The target was neutral endopeptidase from Bradyrhizobium.

Target sequence: MSDPVSTIFEKASVKQGTEMTEAILSIDAFIEGNNQRAPLQIIVFAPERTDQSEYACLVRAPSLLGPDKLIYGIDQEQAKSLAIGFVKRLLKDKRLVDGSGKALKF

Starting antibody Fv, with heavy and light chains each numbered sequentially: VH: EVQLVESGGGLVQPGGSLRLSCAASGFSVSSFYSHWVRQAPGKGLEWVGALNYDGYARYNSNLKSRFTISRDTSKNTVYLQMNSLRAEDTAVYYCARIDSSLHSNALPYWGQGTLVTVSS VL: DIQMTQSPSSLSASVGDRVTITCRASESIYFLLSWYQQKPGKAPKLLIYNADDLESGVPSRFSGSGSGTDFTLTISSLQPEDFATYYCKQTNNLFWTFGQGTKVEIK

The predicted pose of the binder on its target:
């Protein structure tokens, strides 16, 4: 039986409630450890303005964070850089694999 | 080599104004995020605000009505304009810069600081 | 604003001692915390970012740990050049705050 395909996407559209929102990172994979695989979903949404002087990327990673987390920057590029760095840090010590058990590098 | 050099500190009376400069070399101020951090004598560090490469600024909420951060890209210099100065504004003022490669708001680059004294 | 409370405010230690400094945030900041060393008359120096990542050129006797609200800076074997004041800084939001500082003095 084949496992679901696990993928890492950049710049994708993801439905959020009734609204389409652009994702800048999408990970659908597994964390492997202790002879088990746990499903992992991470989405980083494109920066959205919260007021005239700041932007935020929403990070969704239910199994690692629970509630969504806003990562703030003073412009779009900073918000994106910090949000991606946040995800890299969340995954720092984790073994990430696809559905077939092949290691994924992020 | 990244360098930041603050200047413009000095003695000023309460209610006065002062403009600090942060001259940058080894990078363009239009390409990196510049920060101001201050330290009152014998006290800890306090973030003042930041200016991004697009010219947007963000301030410590207690200071935003009196302080303005700006830049002159032709001089590769960031400024801190301080108005309506009070005794509690007496501090060493540092400029600092992030390193985007860290994917963090940590500050690896700092100037030497310039002292502002507001005497009543 | 997110309050950062360091403890202790000062400590005395001998060369070779293990030194532990704590920093507590008033709400979760995940791992969005950095540690700085400052000597008198000098600008702060970055030691650790993202709670546990060692900055380039910083000796390996320095380490950081923690996430959420409780963070620790450890110096495994204190050296003469480590007598300084240490600050934590949170960057969970755009309104950065520092801890009050911990002064490490020679015993």
């Amino acid at each position: 039986m084949s496992d679901p395909v696990s993928t890492i996407f950049e710049k994708a559209s993801v439905k959020q409630g009734t609204e389409m929102t652009e994702a800048i990172l999408s990970i659908d994979a597994f964390i492997e450890g202790n002879n088990q695989r746990a499903p992992l979903q991470i989405i980083v949404f494109a920066p959205e303005r919260t007021d005239q002087s700041e932007y935020a990327c929403l990070v969704r990673a239910p199994s690692l964070l629970g509630p969504d987390k806003l990562i703030y920057g003073i412009d779009q590029e900073q918000a994106k850089s910090l949000a991606i760095g946040f995800v890299k840090r969340l995954l720092k010590d984790k073994r990430l694999v696809d559905g077939s058990g092949k290691a994924l590098k992020f | 080599e990244v360098q930041l050099v603050e200047s413009g500190g000095g003695l000023v009376q309460p209610g006065g104004s002062l403009r600090l400069s942060c001259a940058a070399s080894g990078f363009s101020v239009s390409s990196f995020y510049s920060h101001w951090v201050r330290q009152a004598p014998g006290k800890g560090l306090e973030w003042v605000g930041a200016l991004n490469y697009d010219g947007y600024a963000r301030y410590n909420s207690n200071l935003k009505s009196r302080f303005t951060i700006s830049r002159d890209t032709s001089k590769n210099t960031v400024y801190l304009q301080m108005n309506s100065l009070r005794a509690e504004d007496t501090a060493v003022y540092y400029c600092a810069r992030i390193d985007s490669s860290l994917h963090s708001n940590a500050l690896p680059y700092w100037g030497q600081g310039t002292l502002v004294t507001v005497s009543s | 604003d997110i309050q950062m409370t360091q403890s202790p405010s000062s400590l005395s230690a001998s060369v070779g001692d293990r030194v532990t400094i704590t920093c507590r945030a008033s709400e979760s900041i995940y791992f969005l915390l950095s540690w700085y060393q400052q000597k008198p008359g000098k600008a702060p120096k970055l030691l650790i970012y993202n709670a546990d990542d060692l900055e380039s050129g910083v000796p390996s006797r320095f380490s950081g740990s923690g996430s959420g609200t409780d963070f620790t800076l450890t110096i495994s074997s204190l050296q003469p050049e480590d007598f300084a004041t240490y600050y934590c800084k949170q960057t969970n939001n755009l309104f950065w705050t520092f801890g009050q500082g911990t002064k490490v003095e020679i015993k």

All structures and effects described here were predicted by a model rather than measured.

The first trial changed heavy tyrosine 53, which rested against target Asp75 and Glu77, to arginine. This was predicted to strengthen binding greatly and was kept. The arginine lay against target Ile74 and formed a salt bridge with Asp75, so a positive charge probably suited this acidic patch. The antibody also shifted, moving heavy Tyr33 from target Asp75 to Glu54.

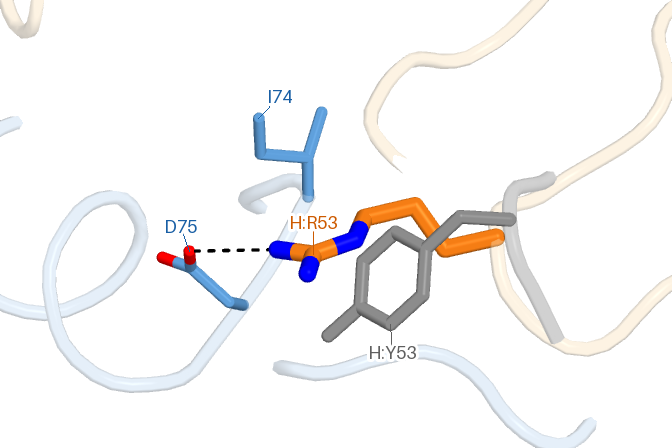
Heavy tyrosine 53 to arginine, with the old side chain in gray (overlaid on the new pose), the new one in orange, and target Ile74 and Asp75 in blue. These views use one predicted model apiece and draw its polar contacts as dashes; only those that persist from model to model count as bonds in the text.

The second trial changed heavy arginine 53, the partner of target Ile74 and Asp75, to proline. By the model, this variant was far less likely to bind, so arginine stayed. Proline only grazed target Ile74, and heavy Ser101 and Leu102 lost contacts with target Gln78. Losing the salt bridge and constraining the loop backbone may both have contributed.

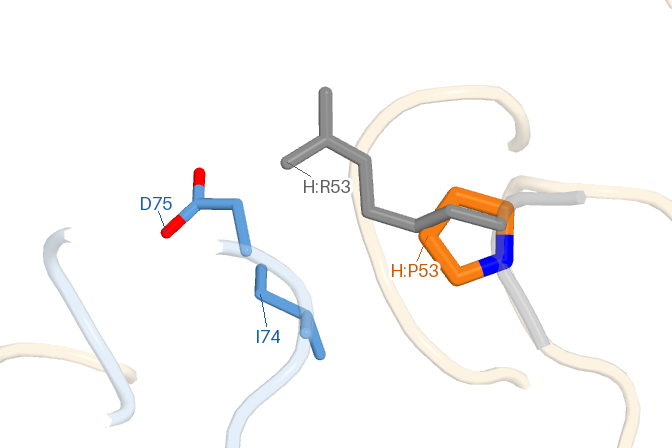
Heavy arginine 53 to proline, beside target Ile74 and Asp75.

The third trial changed light tyrosine 30, whose ring sat against target Leu65, Lys69 and Phe86, to phenylalanine. Predicted binding was about the same, and the change was not adopted. Phenylalanine touched the same residues, suggesting that the tyrosine hydroxyl added little.

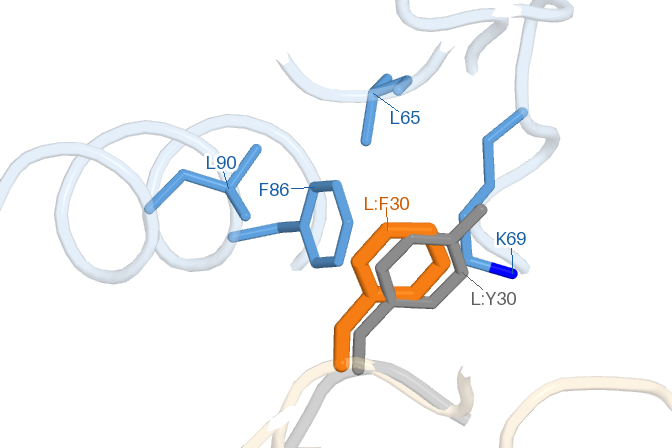
Light tyrosine 30 to phenylalanine, with target Leu65, Lys69, Phe86 and Leu90.

The fourth trial combined heavy tyrosine 56 to arginine, light tyrosine 30 to phenylalanine and light leucine 94 to valine. On the target, heavy Tyr56 had brushed Ser53, light Tyr30 had met Leu65, Lys69 and Phe86, and light Leu94 had touched Glu54 and Tyr72. The combination was predicted to improve binding and became the best design so far.

Light Val94 added contacts with target Gly73 and Ile74, while light Phe30 kept the same neighbors. The antibody shifted again, returning heavy Tyr33 to target Asp75. Heavy Arg56 came near target Arg49, normally an unfavorable pairing of charges. The compact valine may have allowed a closer fit, although this trial did not separate the changes.

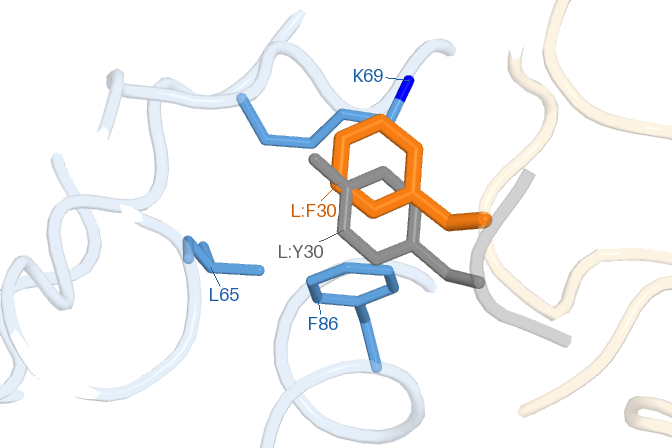
Light tyrosine 30 to phenylalanine, with target Leu65, Lys69 and Phe86.

The fifth trial changed heavy arginine 53 to lysine, light leucine 32 to phenylalanine and light aspartate 52 to leucine. The old residues had made, respectively, a backbone hydrogen bond to target Asp75, a contact with Phe86, and salt bridges with Arg89 and Lys92. The variant was predicted to bind much more weakly and was dropped. Heavy Lys53 paired with target Glu77 and light Phe32 additionally reached target Ile71, but light Leu52 could form no salt bridges. Heavy Tyr33 also lost its hydrogen bond to target Gln78. Lost polar contacts or added bulk could have been responsible.

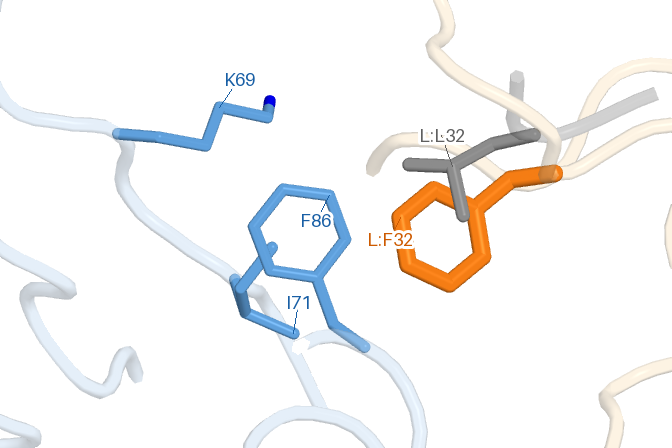
Light leucine 32 to phenylalanine, near target Lys69, Ile71 and Phe86.

In the sixth trial, the changes were heavy arginine 53 to proline, heavy histidine 103 to serine and light phenylalanine 30 to tyrosine. On the target, the arginine had bonded to Asp75, the histidine had covered Ser81, Gly85 and Lys88, and the phenylalanine had touched Leu65, Lys69 and Phe86. Together they were predicted to impair binding severely, and none was kept. Light Tyr30 preserved the ring's contacts, but heavy Pro53 touched only target Ile74, heavy Ser103 scarcely reached target Ser81 and Leu82, and heavy Tyr33 lost its hydrogen bonds. Since the light chain swap had been neutral earlier, the heavy changes were the likelier cause.

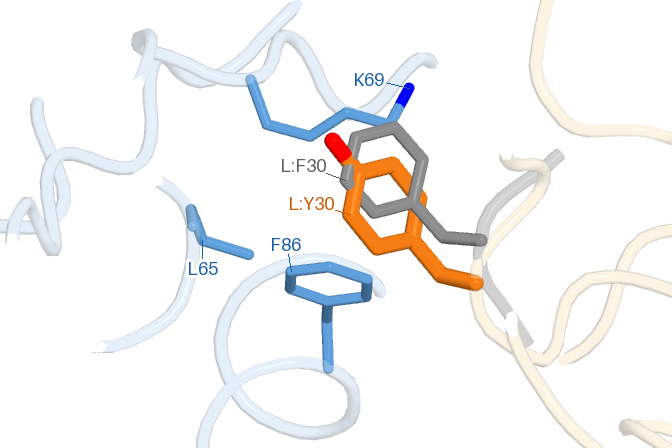
Light phenylalanine 30 to tyrosine, beside target Leu65, Lys69 and Phe86.

The seventh trial changed heavy leucine 102, which only skimmed target Ser81 and Leu82, to proline. This was predicted to diminish binding sharply, and leucine remained. Proline settled against target Ser81, but neighboring heavy His103 lost that contact, and light Asn50 lost its hydrogen bond to target Arg89. Proline's rigid backbone may have distorted the loop.

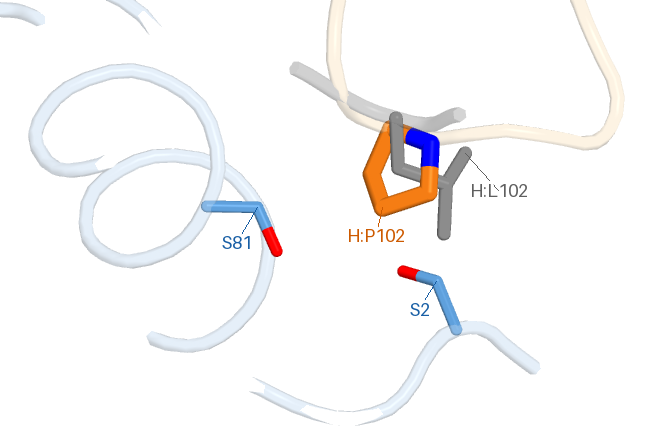
Heavy leucine 102 to proline, with target Ser2 and Ser81.

The eighth trial brought together heavy leucine 102 to glutamine, heavy histidine 103 to tyrosine and light leucine 32 to tyrosine. The heavy pair had lain along the target helix from Ser81 to Lys88, and light Leu32 against target Phe86. The result was much less likely to bind, by the model, and was discarded. Heavy Gln102 stayed in marginal contact, heavy Tyr103 traded target Ser81 for Ile84, and light Tyr32 added target Ile71. Elsewhere, heavy Asn52 lost its hydrogen bond to target Ile74, and light Phe31 left target Leu90. The larger rings may have unsettled the fit, but no single change could be blamed.

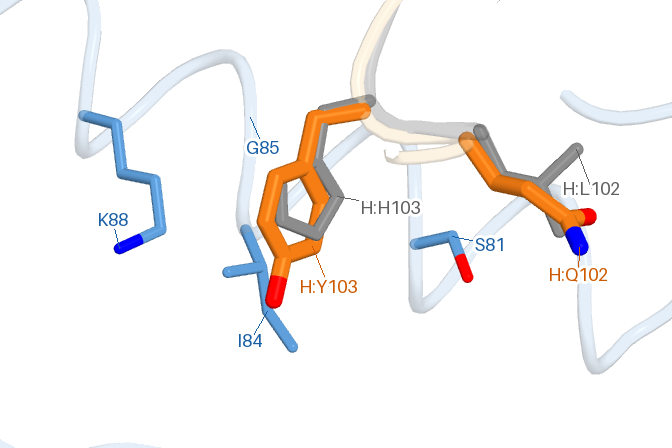
Heavy histidine 103 to tyrosine and leucine 102 to glutamine, with target Ser81, Ile84, Gly85 and Lys88.

The ninth trial changed light phenylalanine 31 to glutamate, light leucine 32 to tyrosine and light asparagine 92 to glutamine. The phenylalanine had rested on target Phe86, Arg89 and Leu90, the leucine had shared Phe86, and the asparagine had hydrogen-bonded to Lys69. The set was predicted to weaken binding greatly and was rejected. The model could not place this antibody reliably, so its contacts were unknown. Putting a charge against a largely hydrophobic patch was one plausible cause.

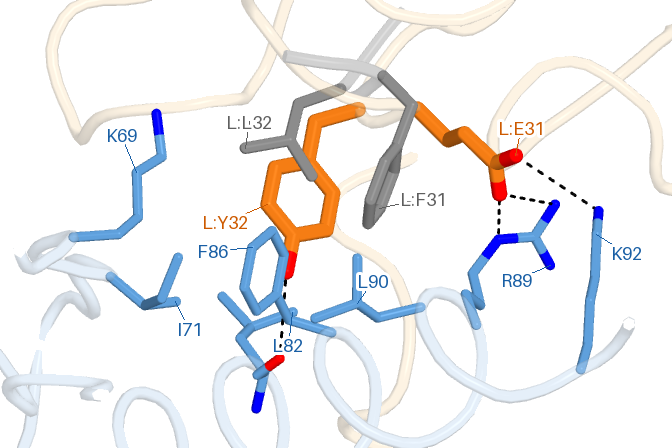
Light phenylalanine 31 to glutamate and leucine 32 to tyrosine, with target residues including Phe86, Arg89 and Leu90.

The tenth trial changed light valine 94, which contacted target Glu54, Tyr72, Gly73 and Ile74, to leucine. This design was predicted to bind far more weakly, so valine was retained. Leucine reached only target Glu54 and Tyr72, and heavy Arg58 and His103 lost contacts too. This isolated reversal suggested that the shorter, beta-branched valine helped seat both chains and had contributed in the fourth trial.

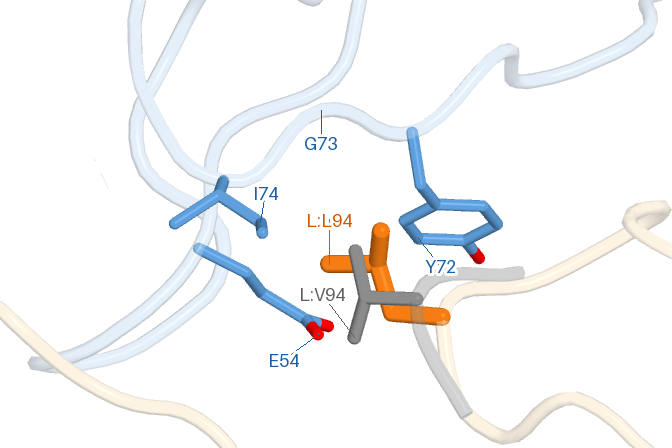
Light valine 94 to leucine, with target Glu54, Tyr72, Gly73 and Ile74.

The eleventh trial changed heavy arginine 58 to alanine, heavy histidine 103 to tyrosine and light asparagine 93 to arginine. On the target, heavy Arg58 had touched Ile74, heavy His103 had covered Ser81, Gly85 and Lys88, and light Asn93 had grazed Tyr72. These changes were predicted to boost binding, giving a new best design so far.

Heavy Ala58 still touched target Ile74, and heavy Tyr103 extended the helix contacts to target Ile84. Light Arg93 lay against target Tyr72 and formed a salt bridge with Glu54, which also gained a backbone hydrogen bond from light Val94. Wider helix coverage and the new charge pair could each have helped.

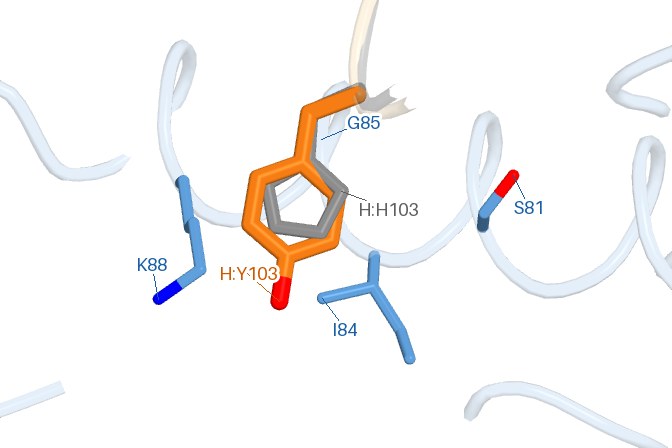
Heavy histidine 103 to tyrosine, beside target Ser81, Ile84, Gly85 and Lys88.

The twelfth trial changed light aspartate 52, the salt bridge partner of target Arg89 and Lys92, to tyrosine. Predicted binding hardly moved, and aspartate stayed. Tyrosine made only glancing contact with target Arg89, but light Asp53 took up a salt bridge with that residue, possibly offsetting the loss.

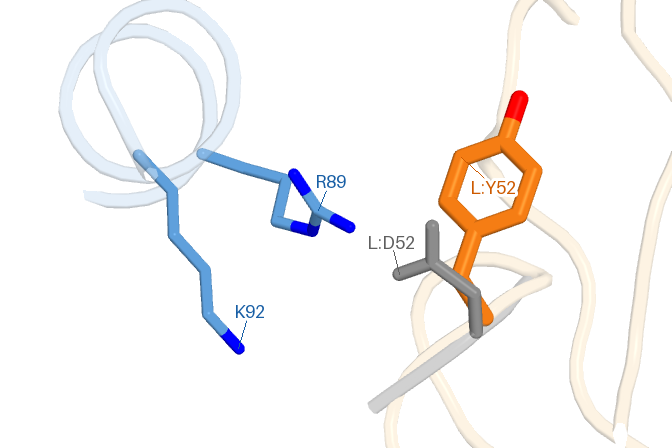
Light aspartate 52 to tyrosine, near target Arg89 and Lys92.

The thirteenth trial combined heavy tyrosine 33 to glycine, heavy leucine 51 to phenylalanine and light aspartate 52 to glycine. The tyrosine had lain against target Ile74, Asp75 and Gln78, hydrogen-bonding to Asp75 and the Gln78 backbone. The leucine had brushed target Ile74, and the aspartate had paired with Arg89 and Lys92. By the model, the variant was far less likely to bind, and it was set aside. Neither glycine held a lasting contact, and heavy Phe51 remained peripheral. Removing the well-connected tyrosine seemed the likeliest cause, though it was not tested alone.

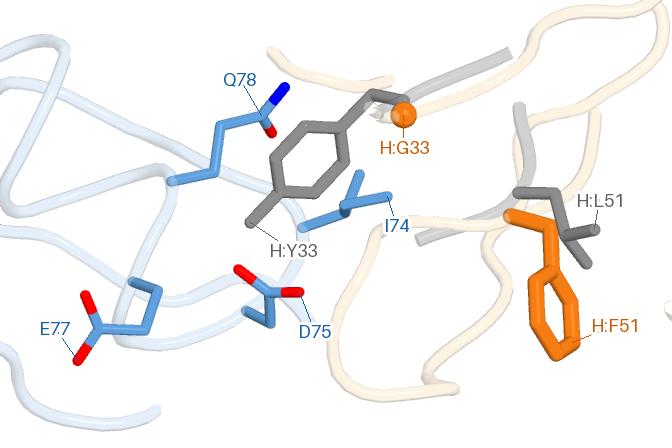
Heavy tyrosine 33 to glycine and leucine 51 to phenylalanine, with target Ile74, Asp75, Glu77 and Gln78.

The fourteenth trial changed heavy tyrosine 33 to histidine, heavy asparagine 52 to histidine and heavy arginine 56 to lysine. The tyrosine and asparagine had both engaged target Ile74 and Asp75, the tyrosine also held Gln78, and the arginine had just reached Asp75. The changes were predicted to impair binding greatly and were not kept. Heavy His52 hydrogen-bonded to target Ile74 and Asp75, and heavy Lys56 grazed target Tyr55. Heavy His33 merely touched target Gln78, again hinting that tyrosine's reach and hydroxyl mattered.

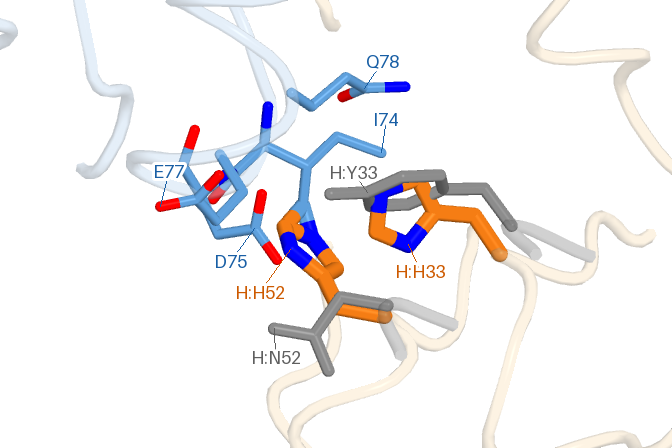
Heavy tyrosine 33 and asparagine 52 each to histidine, with target Ile74, Asp75, Glu77 and Gln78.

The fifteenth trial changed heavy leucine 102 to phenylalanine, heavy tyrosine 103 to phenylalanine and light arginine 93 to threonine. The leucine backbone had bonded to target Ser81, the tyrosine had covered the adjoining helix, and the arginine had engaged Glu54 and Tyr72. The variant was predicted to bind about as tightly as the best design so far, which stood. Heavy Phe102 lost the hydrogen bond, heavy Phe103 retained target Ile84, Gly85 and Lys88, and light Thr93 had no stable partner. The contacts did not explain why the losses cost so little.

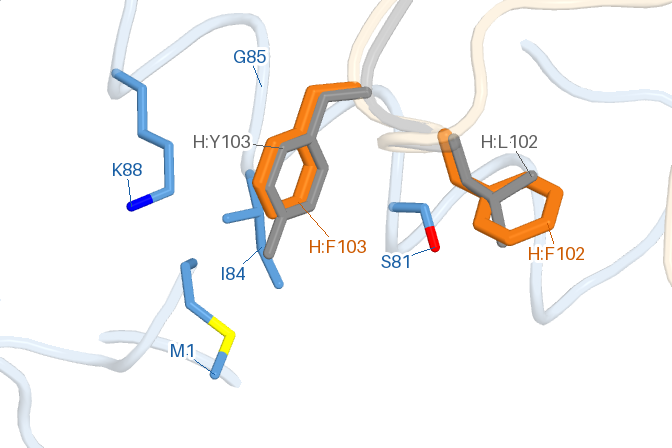
Heavy tyrosine 103 and leucine 102 each to phenylalanine, with target Ser81, Ile84, Gly85 and Lys88.

The sixteenth trial changed light leucine 32, a neighbor of target Phe86, to isoleucine. This left predicted binding essentially unchanged, and leucine was kept. Isoleucine made the same contact, presumably because it is similar in size and hydrophobicity.

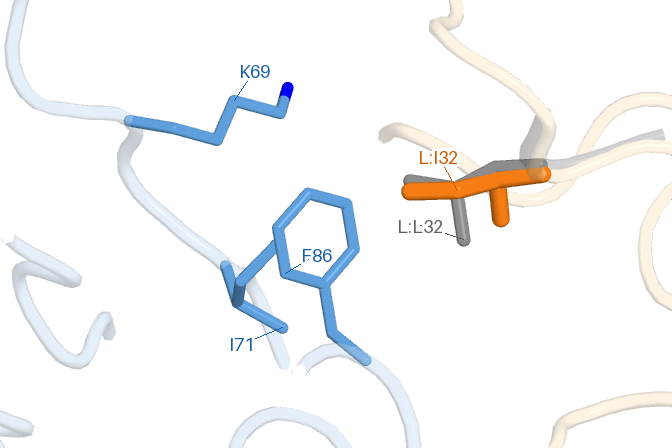
Light leucine 32 to isoleucine, near target Lys69, Ile71 and Phe86.

The seventeenth trial combined heavy leucine 102 to phenylalanine, light phenylalanine 30 to valine and light aspartate 52 to phenylalanine. Their respective target partners had been Ser81; Leu65, Lys69 and Phe86; and Arg89 and Lys92. By the model, the variant was about equally likely to bind, and it was not carried forward. Heavy Phe102 kept the backbone hydrogen bond, light Val30 lost target Leu65, and light Phe52 leaned on target Arg89. Light Asp53 again paired with that arginine, perhaps compensating for the missing charge.

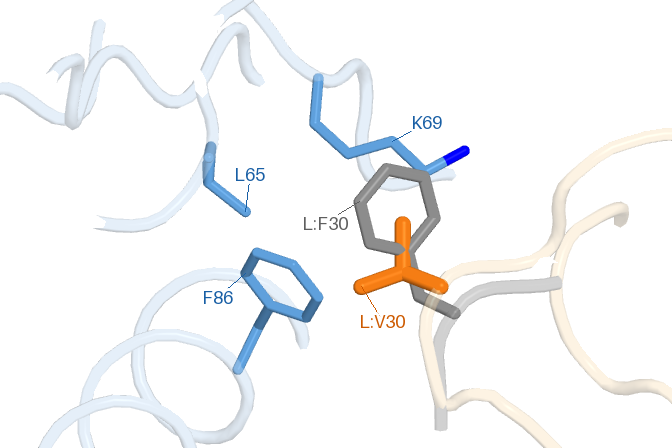
Light phenylalanine 30 to valine, with target Leu65, Lys69 and Phe86.

The best design overall came from the eleventh trial and was predicted to bind far more tightly than the start. Its new residues were heavy Arg53, Arg56, Ala58 and Tyr103, and light Phe30, Arg93 and Val94.

Final sequence: VH: EVQLVESGGGLVQPGGSLRLSCAASGFSVSSFYSHWVRQAPGKGLEWVGALNRDGRAAYNSNLKSRFTISRDTSKNTVYLQMNSLRAEDTAVYYCARIDSSLYSNALPYWGQGTLVTVSS VL: DIQMTQSPSSLSASVGDRVTITCRASESIFFLLSWYQQKPGKAPKLLIYNADDLESGVPSRFSGSGSGTDFTLTISSLQPEDFATYYCKQTNRVFWTFGQGTKVEIK

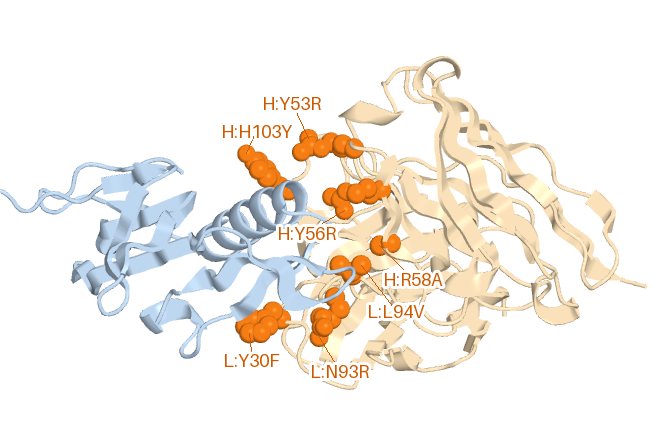
The whole final complex, with the target in pale blue, the antibody in pale orange and side chains that differ from the start as orange spheres.

Around the target's Ile74 and Asp75 loop, the predictions favored arginine at heavy 53 and a compact valine at light 94, both supported by single changes. Heavy Tyr33 and Asn52 supplied packing and hydrogen bonds there. Along the target helix, the favored designs had an aromatic ring at heavy 103, a hydrogen bond from heavy Asn105 to target Gln78, and hydrophobic side chains at light 30, 31 and 32 around target Phe86. Light Arg93 and Asp52 offered complementary charges but appeared replaceable, the latter with light Asp53 nearby.

The predictions disfavored proline at heavy 53 or 102 and leucine at light 94. With less certainty, because these came in combinations, they also argued against shrinking heavy Tyr33, placing an acid at light 31 or putting an aromatic ring at light 32.